# Side-chain swaps in an antibody Fv modelled against ribosomal protein uL23

The target was large ribosomal subunit protein uL23 from Candidatus Roizmanbacteria.

Target sequence: MKINETIIAPVLTEKATNLVKKQVFMFLVNPKASKSQIREVLENLYSVKVSSVRTMTKKGKEVKRGKRMTTKKLSDQKIAFVKLKEGKLDMFPQT

Starting Fv, with heavy (HC) and light (LC) chains each numbered sequentially: VH: QVQLVESGAEVKKPGSSVKVSCKASGGDLDNRSISWVRQAPGRGLEWMGRFLPIIDETNYAQNFPGRVTITADKSTSTVYMELRSLTSDDTAVYYCARGFGRFYFDVWGQGTMVTVSS VL: AIRMTQSPSTLSASVGDRVTITCRASQTIYKLLAWYQQKPGKAPKLLIYDASSLESGVPSRFSGSGSGTEFTLTISSLQPDDFATYYCQQYIFYTPWTFGQGTRLEIK

A model of the two together, with the target as the first chain:
Amino acid sequence: MKINETIIAPVLTEKATNLVKKQVFMFLVNPKASKSQIREVLENLYSVKVSSVRTMTKKGKEVKRGKRMTTKKLSDQKIAFVKLKEGKLDMFPQT
Amino acid sequence: QVQLVESGAEVKKPGSSVKVSCKASGGDLDNRSISWVRQAPGRGLEWMGRFLPIIDETNYAQNFPGRVTITADKSTSTVYMELRSLTSDDTAVYYCARGFGRFYFDVWGQGTMVTVSS
Amino acid sequence: AIRMTQSPSTLSASVGDRVTITCRASQTIYKLLAWYQQKPGKAPKLLIYDASSLESGVPSRFSGSGSGTEFTLTISSLQPDDFATYYCQQYIFYTPWTFGQGTRLEIK
């Protein structure tokens, strides 16, 4: 799995931002990504050391979205909770 | 094999709007993003904004405040970019480009020339 | 925004030459850098991602290196098909992403 296919985006909600205070960082990841792949990608790309990775999967559902109120099937989402041992992730706001 | 096909060239008057379409074919879009990147004649590449379908999120570059709207029609796998209040400085080729999430662009559309003249 | 500066702006070279193009970032972007090739009238084409990883279908004479703020694109033996403009692009921050100003590689 390519490095860019593992990490999709950081999660920067208020809840996720509060976890940064505990050195826990949330990422939207590929549903097929393993914990070891997530660790390897983050350590290689961002020069950090990861203490632990936890994951959860939110099953996709059908919703009505957009101006036409058309039915939209959302894909499954996998969220990684990454605790750092060393380093910083600058894309996350501090405080 | 993923392809991005954009709508045809347009000539617009200052003050008007343009809406460029980008139709995606082939492949899964679940973890993909569609960005819009423009290139004025003889100039470099300028990222305008993106749409990330998996979380229904749109982000815009700050140098187009309030002028760009990116929308999508999932039933046709088409992403649209509308640029309002056109000036001659908006004359450019407009590309759509696909990436993984918030990463680099692996597939590009053929480009849409938009000419803004009085 | 992160400024990306390429050097040189224009490079003249002959078929068979080894050429190197440099990209400098105004702050660390780790390894989150891509290189693109663009020929006149055509869309950019991805060559290198994550600083040094070669995109599928790209000839092995292309290579990338660097991390932090300094990056290079190297063409080990220049071919006629390689005369084009090359751009670097950073993606460390999800918004805004920025490109270098470009390096035009011309036939000598």

No binding was measured, and every structure and outcome described here is a prediction.

## CDR-H3 and the edges of the interface

Carrying HC Phe100→Arg in CDR-H3, the binder was impaired in predicted binding relative to the starting design. The phenylalanine had rested against target Asn4 and Glu5, whereas the arginine variant could not be placed reliably. Although arginine can pair with glutamate, a flexible, charged side chain was apparently a poor substitute for the ring.

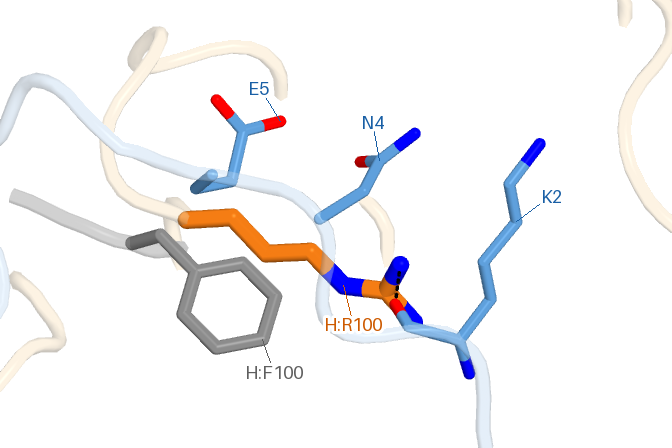
HC Phe100→Arg near target Lys2, Asn4 and Glu5, with the old side chain in gray, the new one in orange and target residues in blue. The close-ups each come from a single predicted structure, whose polar contacts are dashed; a bond that most other predictions lack is treated as absent in the text.

The CDR-L1 swap LC Tyr30→His was classed as roughly neutral for predicted affinity. Histidine kept the contact with target Tyr46 but lost the hydrogen bond to Asp90, which LC Phe93 now touched. A smaller aromatic ring seemed adequate in this pose, but the starting sequence remained the working design.

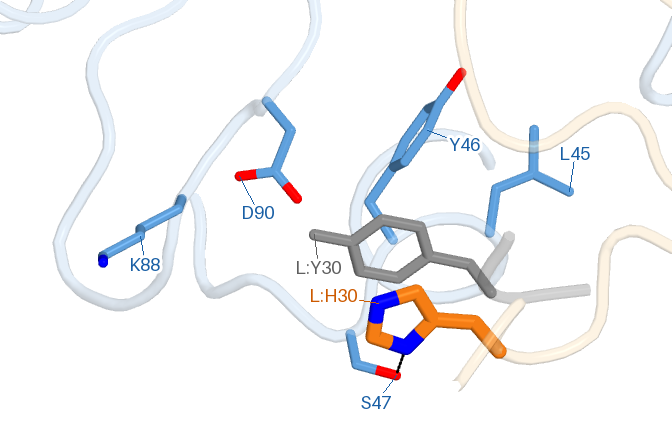
LC Tyr30→His beside target Leu45, Tyr46 and Asp90.

With LC Ile92→Trp in CDR-L3, modelled engagement with the target weakened. The isoleucine had made no persistent target contact, and the variant had no dependable pose. A bulky indole may have crowded the neighbouring loops, though the contacts did not establish a cause.

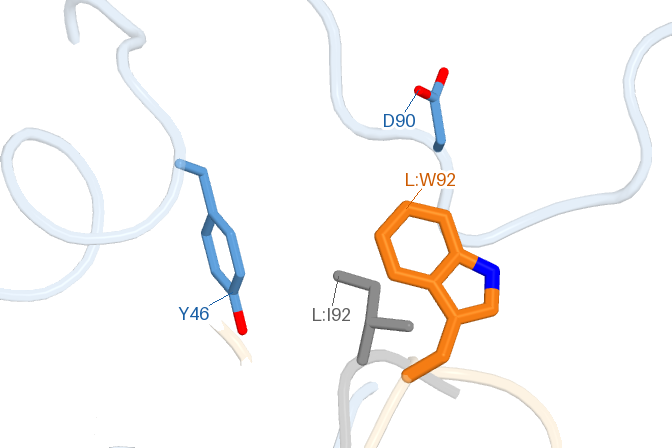
LC Ile92→Trp with target Tyr46 and Asp90.

Predicted affinity after HC Asp56→Trp, in CDR-H2, stood below that of the working design. This aspartate also lacked a lasting partner on the target, and the variant's placement was uncertain, leaving the loss unexplained. At neither unengaged position had a large aromatic side chain helped.

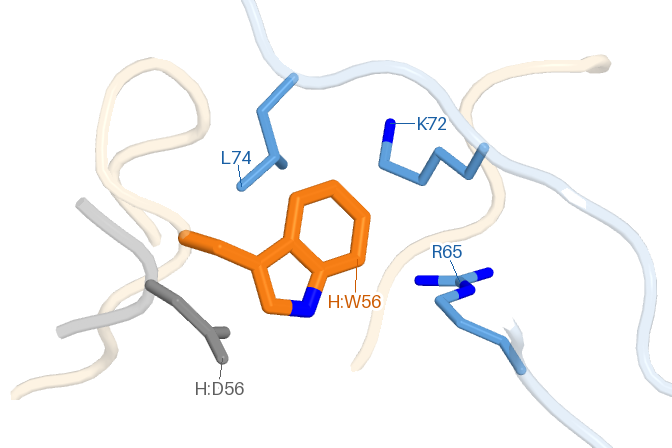
HC Asp56→Trp with target Arg65, Lys72 and Leu74.

With HC Tyr104→Pro in CDR-H3, the binder was essentially unchanged in predicted binding. Tyrosine had lain against target Asn4 and hydrogen-bonded to it, while proline made no stable contact. HC Arg102, HC Phe103 and LC Leu32 also lost their packing against target Ala9, Ile7 and Leu45, respectively, and LC Tyr30 settled against Asp90. The contacts did not explain why these losses cost so little, and the swap was not kept.

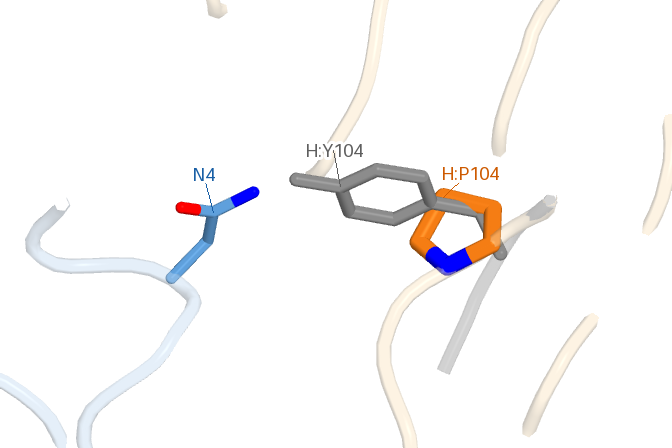
HC Tyr104→Pro next to target Asn4.

## The target's terminal loops

The CDR-L3 swap LC Tyr94→Phe was classed as strongly affinity-enhancing in the prediction. Tyrosine had touched only target Met91, but phenylalanine nestled among Pro10, Leu12, Met91, Phe92 and Pro93. A hydroxyl is costly to bury without a hydrogen-bonding partner, so its removal probably let the ring enter this nonpolar patch. HC Arg32 also gained a salt bridge to target Glu5. This variant became the working design.

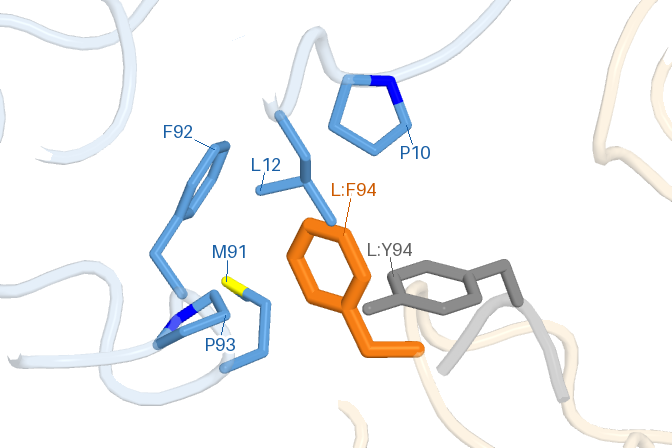
LC Tyr94→Phe among target Pro10, Leu12, Met91, Phe92 and Pro93, with the old binder superimposed on the new pose.

With HC Phe100→Asn in CDR-H3, modelled engagement fell sharply. In the new working design, the phenylalanine lay against target Glu5, Ile7, Ile8 and Asn30, while the asparagine variant yielded no trustworthy pose. A short polar amide presumably could not cover the surface that the ring had covered, particularly the isoleucines.

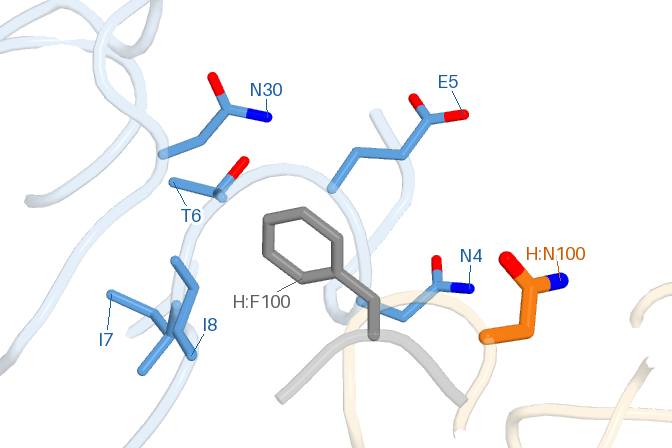
HC Phe100→Asn near target Glu5, Ile7, Ile8 and Asn30.

Predicted affinity after HC Phe100→Ala stood far below that of the working design. Alanine gave up the ring's contacts and touched only target Asn4, which HC Phe103 now met as well. In the other chain, LC Lys31 lost its hydrogen bond to target Asn44 and its packing against Leu45. Nonpolar character alone was evidently insufficient, and the ring's bulk may have helped seat the whole Fv.

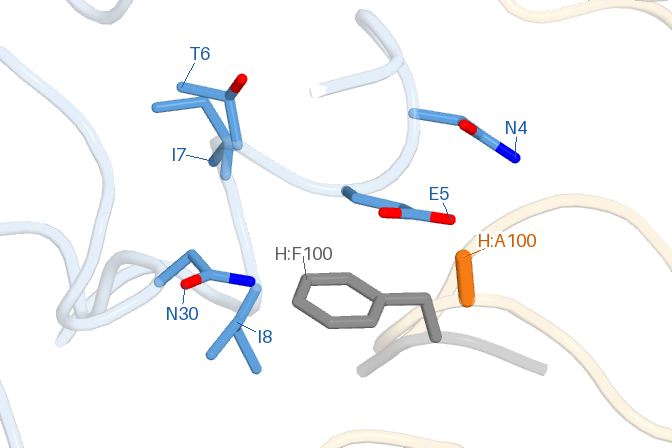
HC Phe100→Ala beside target Asn4 through Ile8 and Asn30.

## The light chain beside the target helix

Carrying LC Tyr30→Trp in CDR-L1, the binder was greatly impaired in predicted binding. Tyrosine now contacted both Tyr46, in the target helix, and Met91, in the C-terminal loop. The tryptophan variant could not be positioned with confidence, so it could only be inferred that the fused rings were too large for this space.

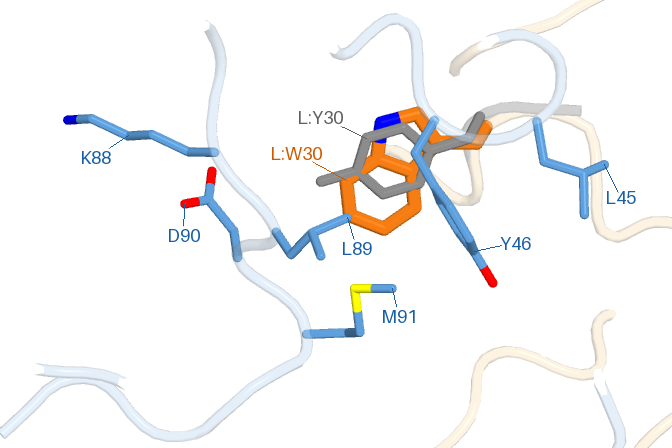
LC Tyr30→Trp near target Tyr46, Asp90 and Met91.

LC Tyr30→Lys was classed as strongly affinity-reducing in the prediction. No reliable pose emerged to replace the tyrosine's contacts with target Tyr46 and Met91. Lysine offers a flexible chain and a charge in place of a flat face. Taken together, the swaps here suggested a preference for a single aromatic ring, although histidine had been tried only in the starting design.

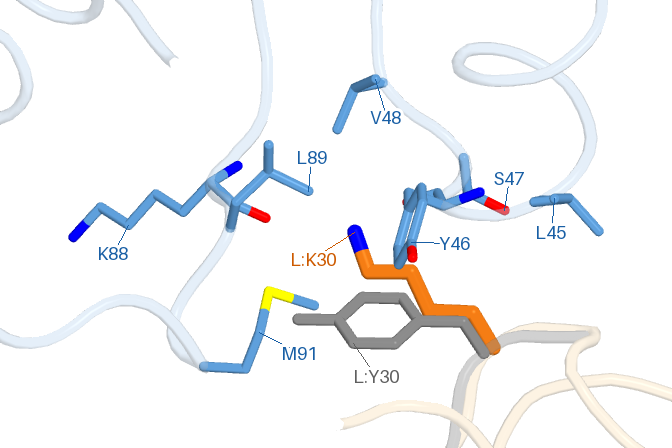
LC Tyr30→Lys near target Tyr46, Lys88 and Met91, with the variant superimposed on the earlier design's pose.

With LC Asp50→Gln in CDR-L2, modelled engagement dropped steeply. Both side chains touched target Leu45, and the differences lay elsewhere. LC Lys31 lost its packing against Leu45 and the hydrogen bond between their backbones, while LC Phe93 left target Phe27 and gained contact with Met91. The short, charged aspartate may have held Lys31 in position in a way that a longer, neutral amide could not.

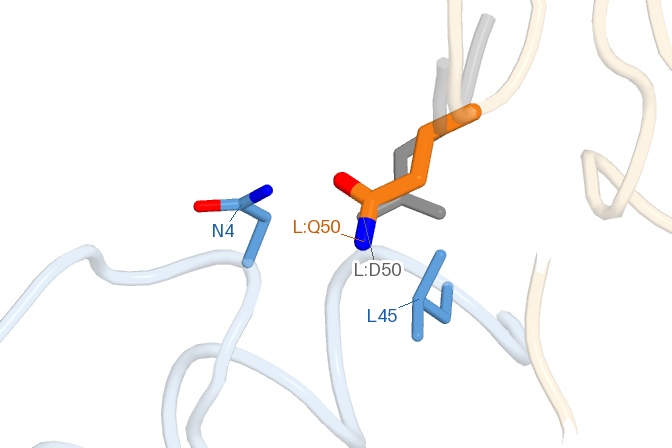
LC Asp50→Gln with target Asn4 and Leu45.

## The heavy-chain loops and CDR-L3

Predicted affinity after HC Phe100→Trp, in CDR-H3, stood above that of the working design. Tryptophan retained the packing against target Glu5, Ile8 and Asn30. It no longer leaned on Ile7, but hydrogen-bonded to the backbone of both Glu5 and Ile7. The indole combines a broad aromatic face with an NH donor, and because arginine and asparagine also carry donors yet fared worse, the benefit probably depended on that combination. The swap was carried forward alongside LC Phe94.

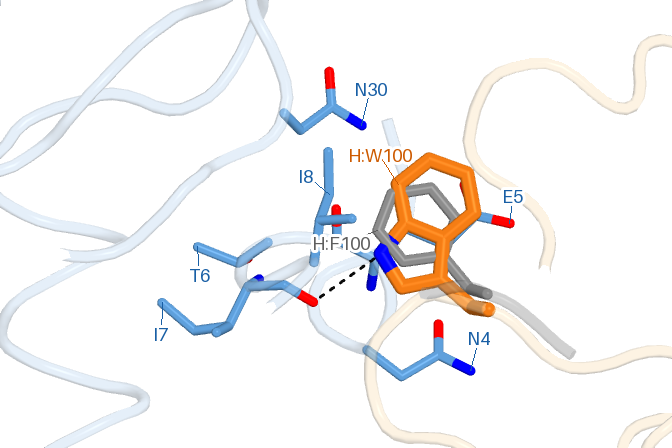
HC Phe100→Trp against target Glu5, Ile7, Ile8 and Asn30.

Carrying HC Arg32→Ser in CDR-H1, the binder was impaired in predicted binding. The arginine's salt bridge to target Glu5 disappeared, and serine found no regular partner. With no other contact change noted, the likely cause was the loss of a side chain long enough, and suitably charged, to pair with the glutamate.

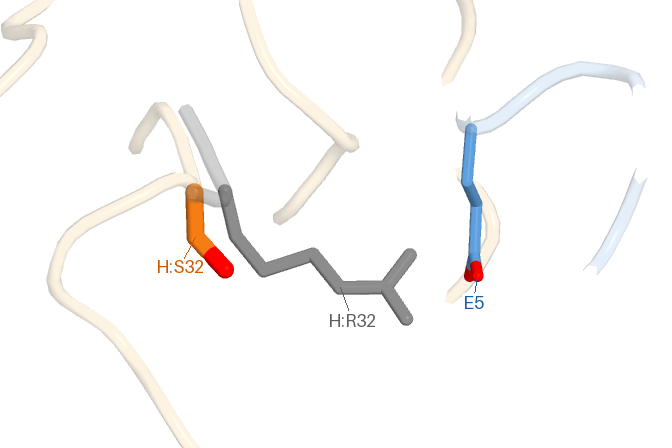
HC Arg32→Ser opposite target Glu5.

The CDR-H1 swap HC Asn31→Tyr was classed as affinity-enhancing in the prediction. Asparagine had touched only target Ile8. Tyrosine kept that contact, extended to Pro31 and Ser75, and hydrogen-bonded to the backbone of Asp76. The ring appeared to supply extra packing while its hydroxyl found a polar partner, something the tyrosine at LC position 94 had lacked on the target. This swap joined the working design.

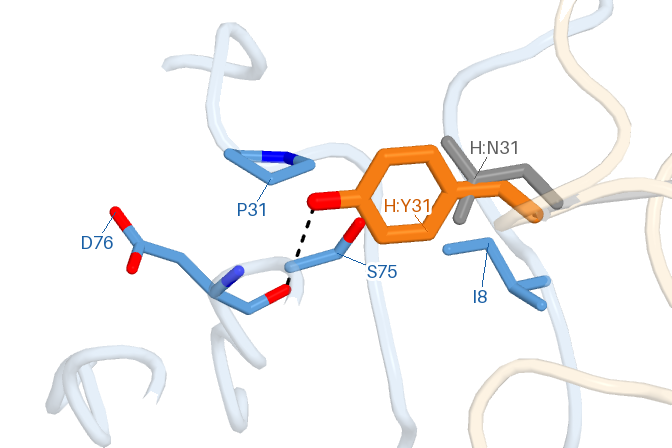
HC Asn31→Tyr with target Ile8, Pro31, Ser75 and Asp76.

With HC Ile55→Leu in CDR-H2, modelled engagement remained about steady. Isoleucine had only grazed target Leu28 and Gln77, whereas leucine made firmer contact with Leu28. LC Tyr30 also gained a hydrogen bond to the backbone of target Lys88. Exchanging these similarly hydrophobic isomers seemed to matter little at a peripheral position, and isoleucine was retained.

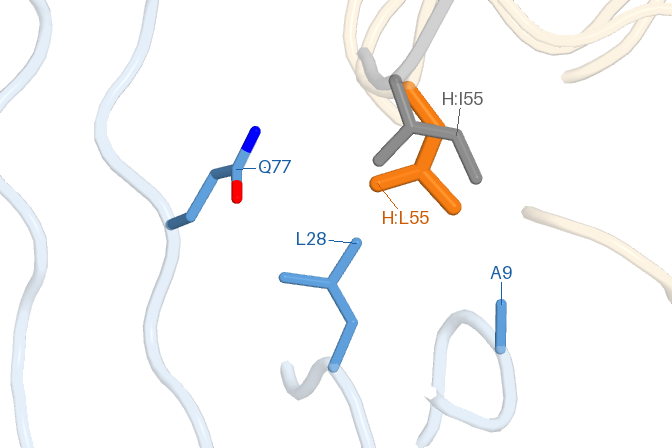
HC Ile55→Leu near target Ala9, Leu28 and Gln77.

Predicted affinity after LC Phe93→Leu, in CDR-L3, stood far below that of the working design. Phenylalanine had spanned target Ala9, Pro10, Phe27 and Met91, but leucine reached only Pro10 and Met91. LC Tyr30 also lost its hydrogen bond to the backbone of target Asp90. The smaller aliphatic side chain probably underfilled the site, and it forfeited the aromatic contact with Phe27.

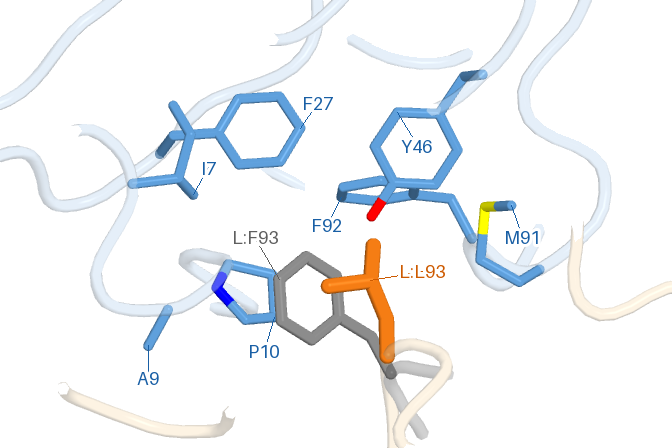
LC Phe93→Leu among target Ala9, Pro10, Phe27 and Met91.

## The interface as a whole

The best design combined LC Tyr94→Phe, HC Phe100→Trp and HC Asn31→Tyr. Its interface was modelled with confidence, and its predicted binding was far better than that of the starting Fv.

Final sequence: VH: QVQLVESGAEVKKPGSSVKVSCKASGGDLDYRSISWVRQAPGRGLEWMGRFLPIIDETNYAQNFPGRVTITADKSTSTVYMELRSLTSDDTAVYYCARGWGRFYFDVWGQGTMVTVSS VL: AIRMTQSPSTLSASVGDRVTITCRASQTIYKLLAWYQQKPGKAPKLLIYDASSLESGVPSRFSGSGSGTEFTLTISSLQPDDFATYYCQQYIFFTPWTFGQGTRLEIK

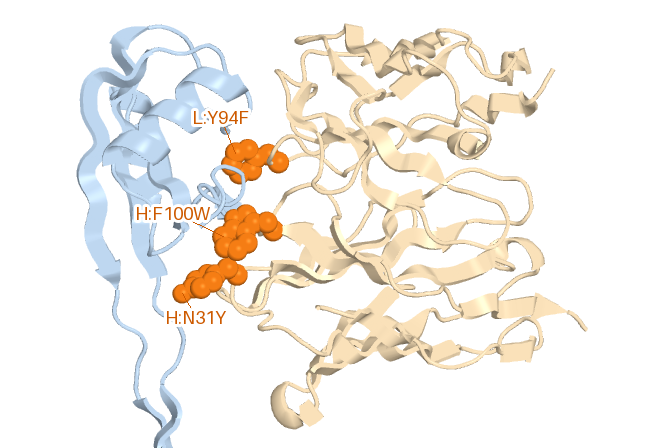
The whole final complex, with the target in pale blue, the binder in pale orange and side chains that differ from the start as orange spheres.

On the light chain, the predictions favored phenylalanine at both 93 and 94, covering the nonpolar target surface around Pro10, Leu12, Phe27 and Met91 to Pro93. Beside the target helix, they favored a single aromatic ring at LC 30 and aspartate at LC 50, with LC Lys31 hydrogen-bonded to target Asn44 and Leu45.

On the heavy chain, they favored aromatic residues that could both pack and hydrogen-bond to the target backbone: tryptophan at HC 100 along Glu5 to Ile8, and tyrosine at HC 31 reaching Asp76. Arginine at HC 32 supplied a positive partner for target Glu5. Hydrogen bonds from HC Asp30, Ile54 and Arg102 to target Ser75, Gln77 and Ile8, respectively, persisted from the start, but these positions were never varied. HC 55 and 104 each tolerated the one swap tried.

The predictions disfavored a hydroxyl on the ring at LC 94, small or non-aromatic residues at HC 100, leucine at LC 93, glutamine at LC 50, serine at HC 32, lysine at LC 30, and tryptophan at LC 30, LC 92 or HC 56. Larger side chains were favored only where they found both target surface to cover and a backbone partner for their polar group.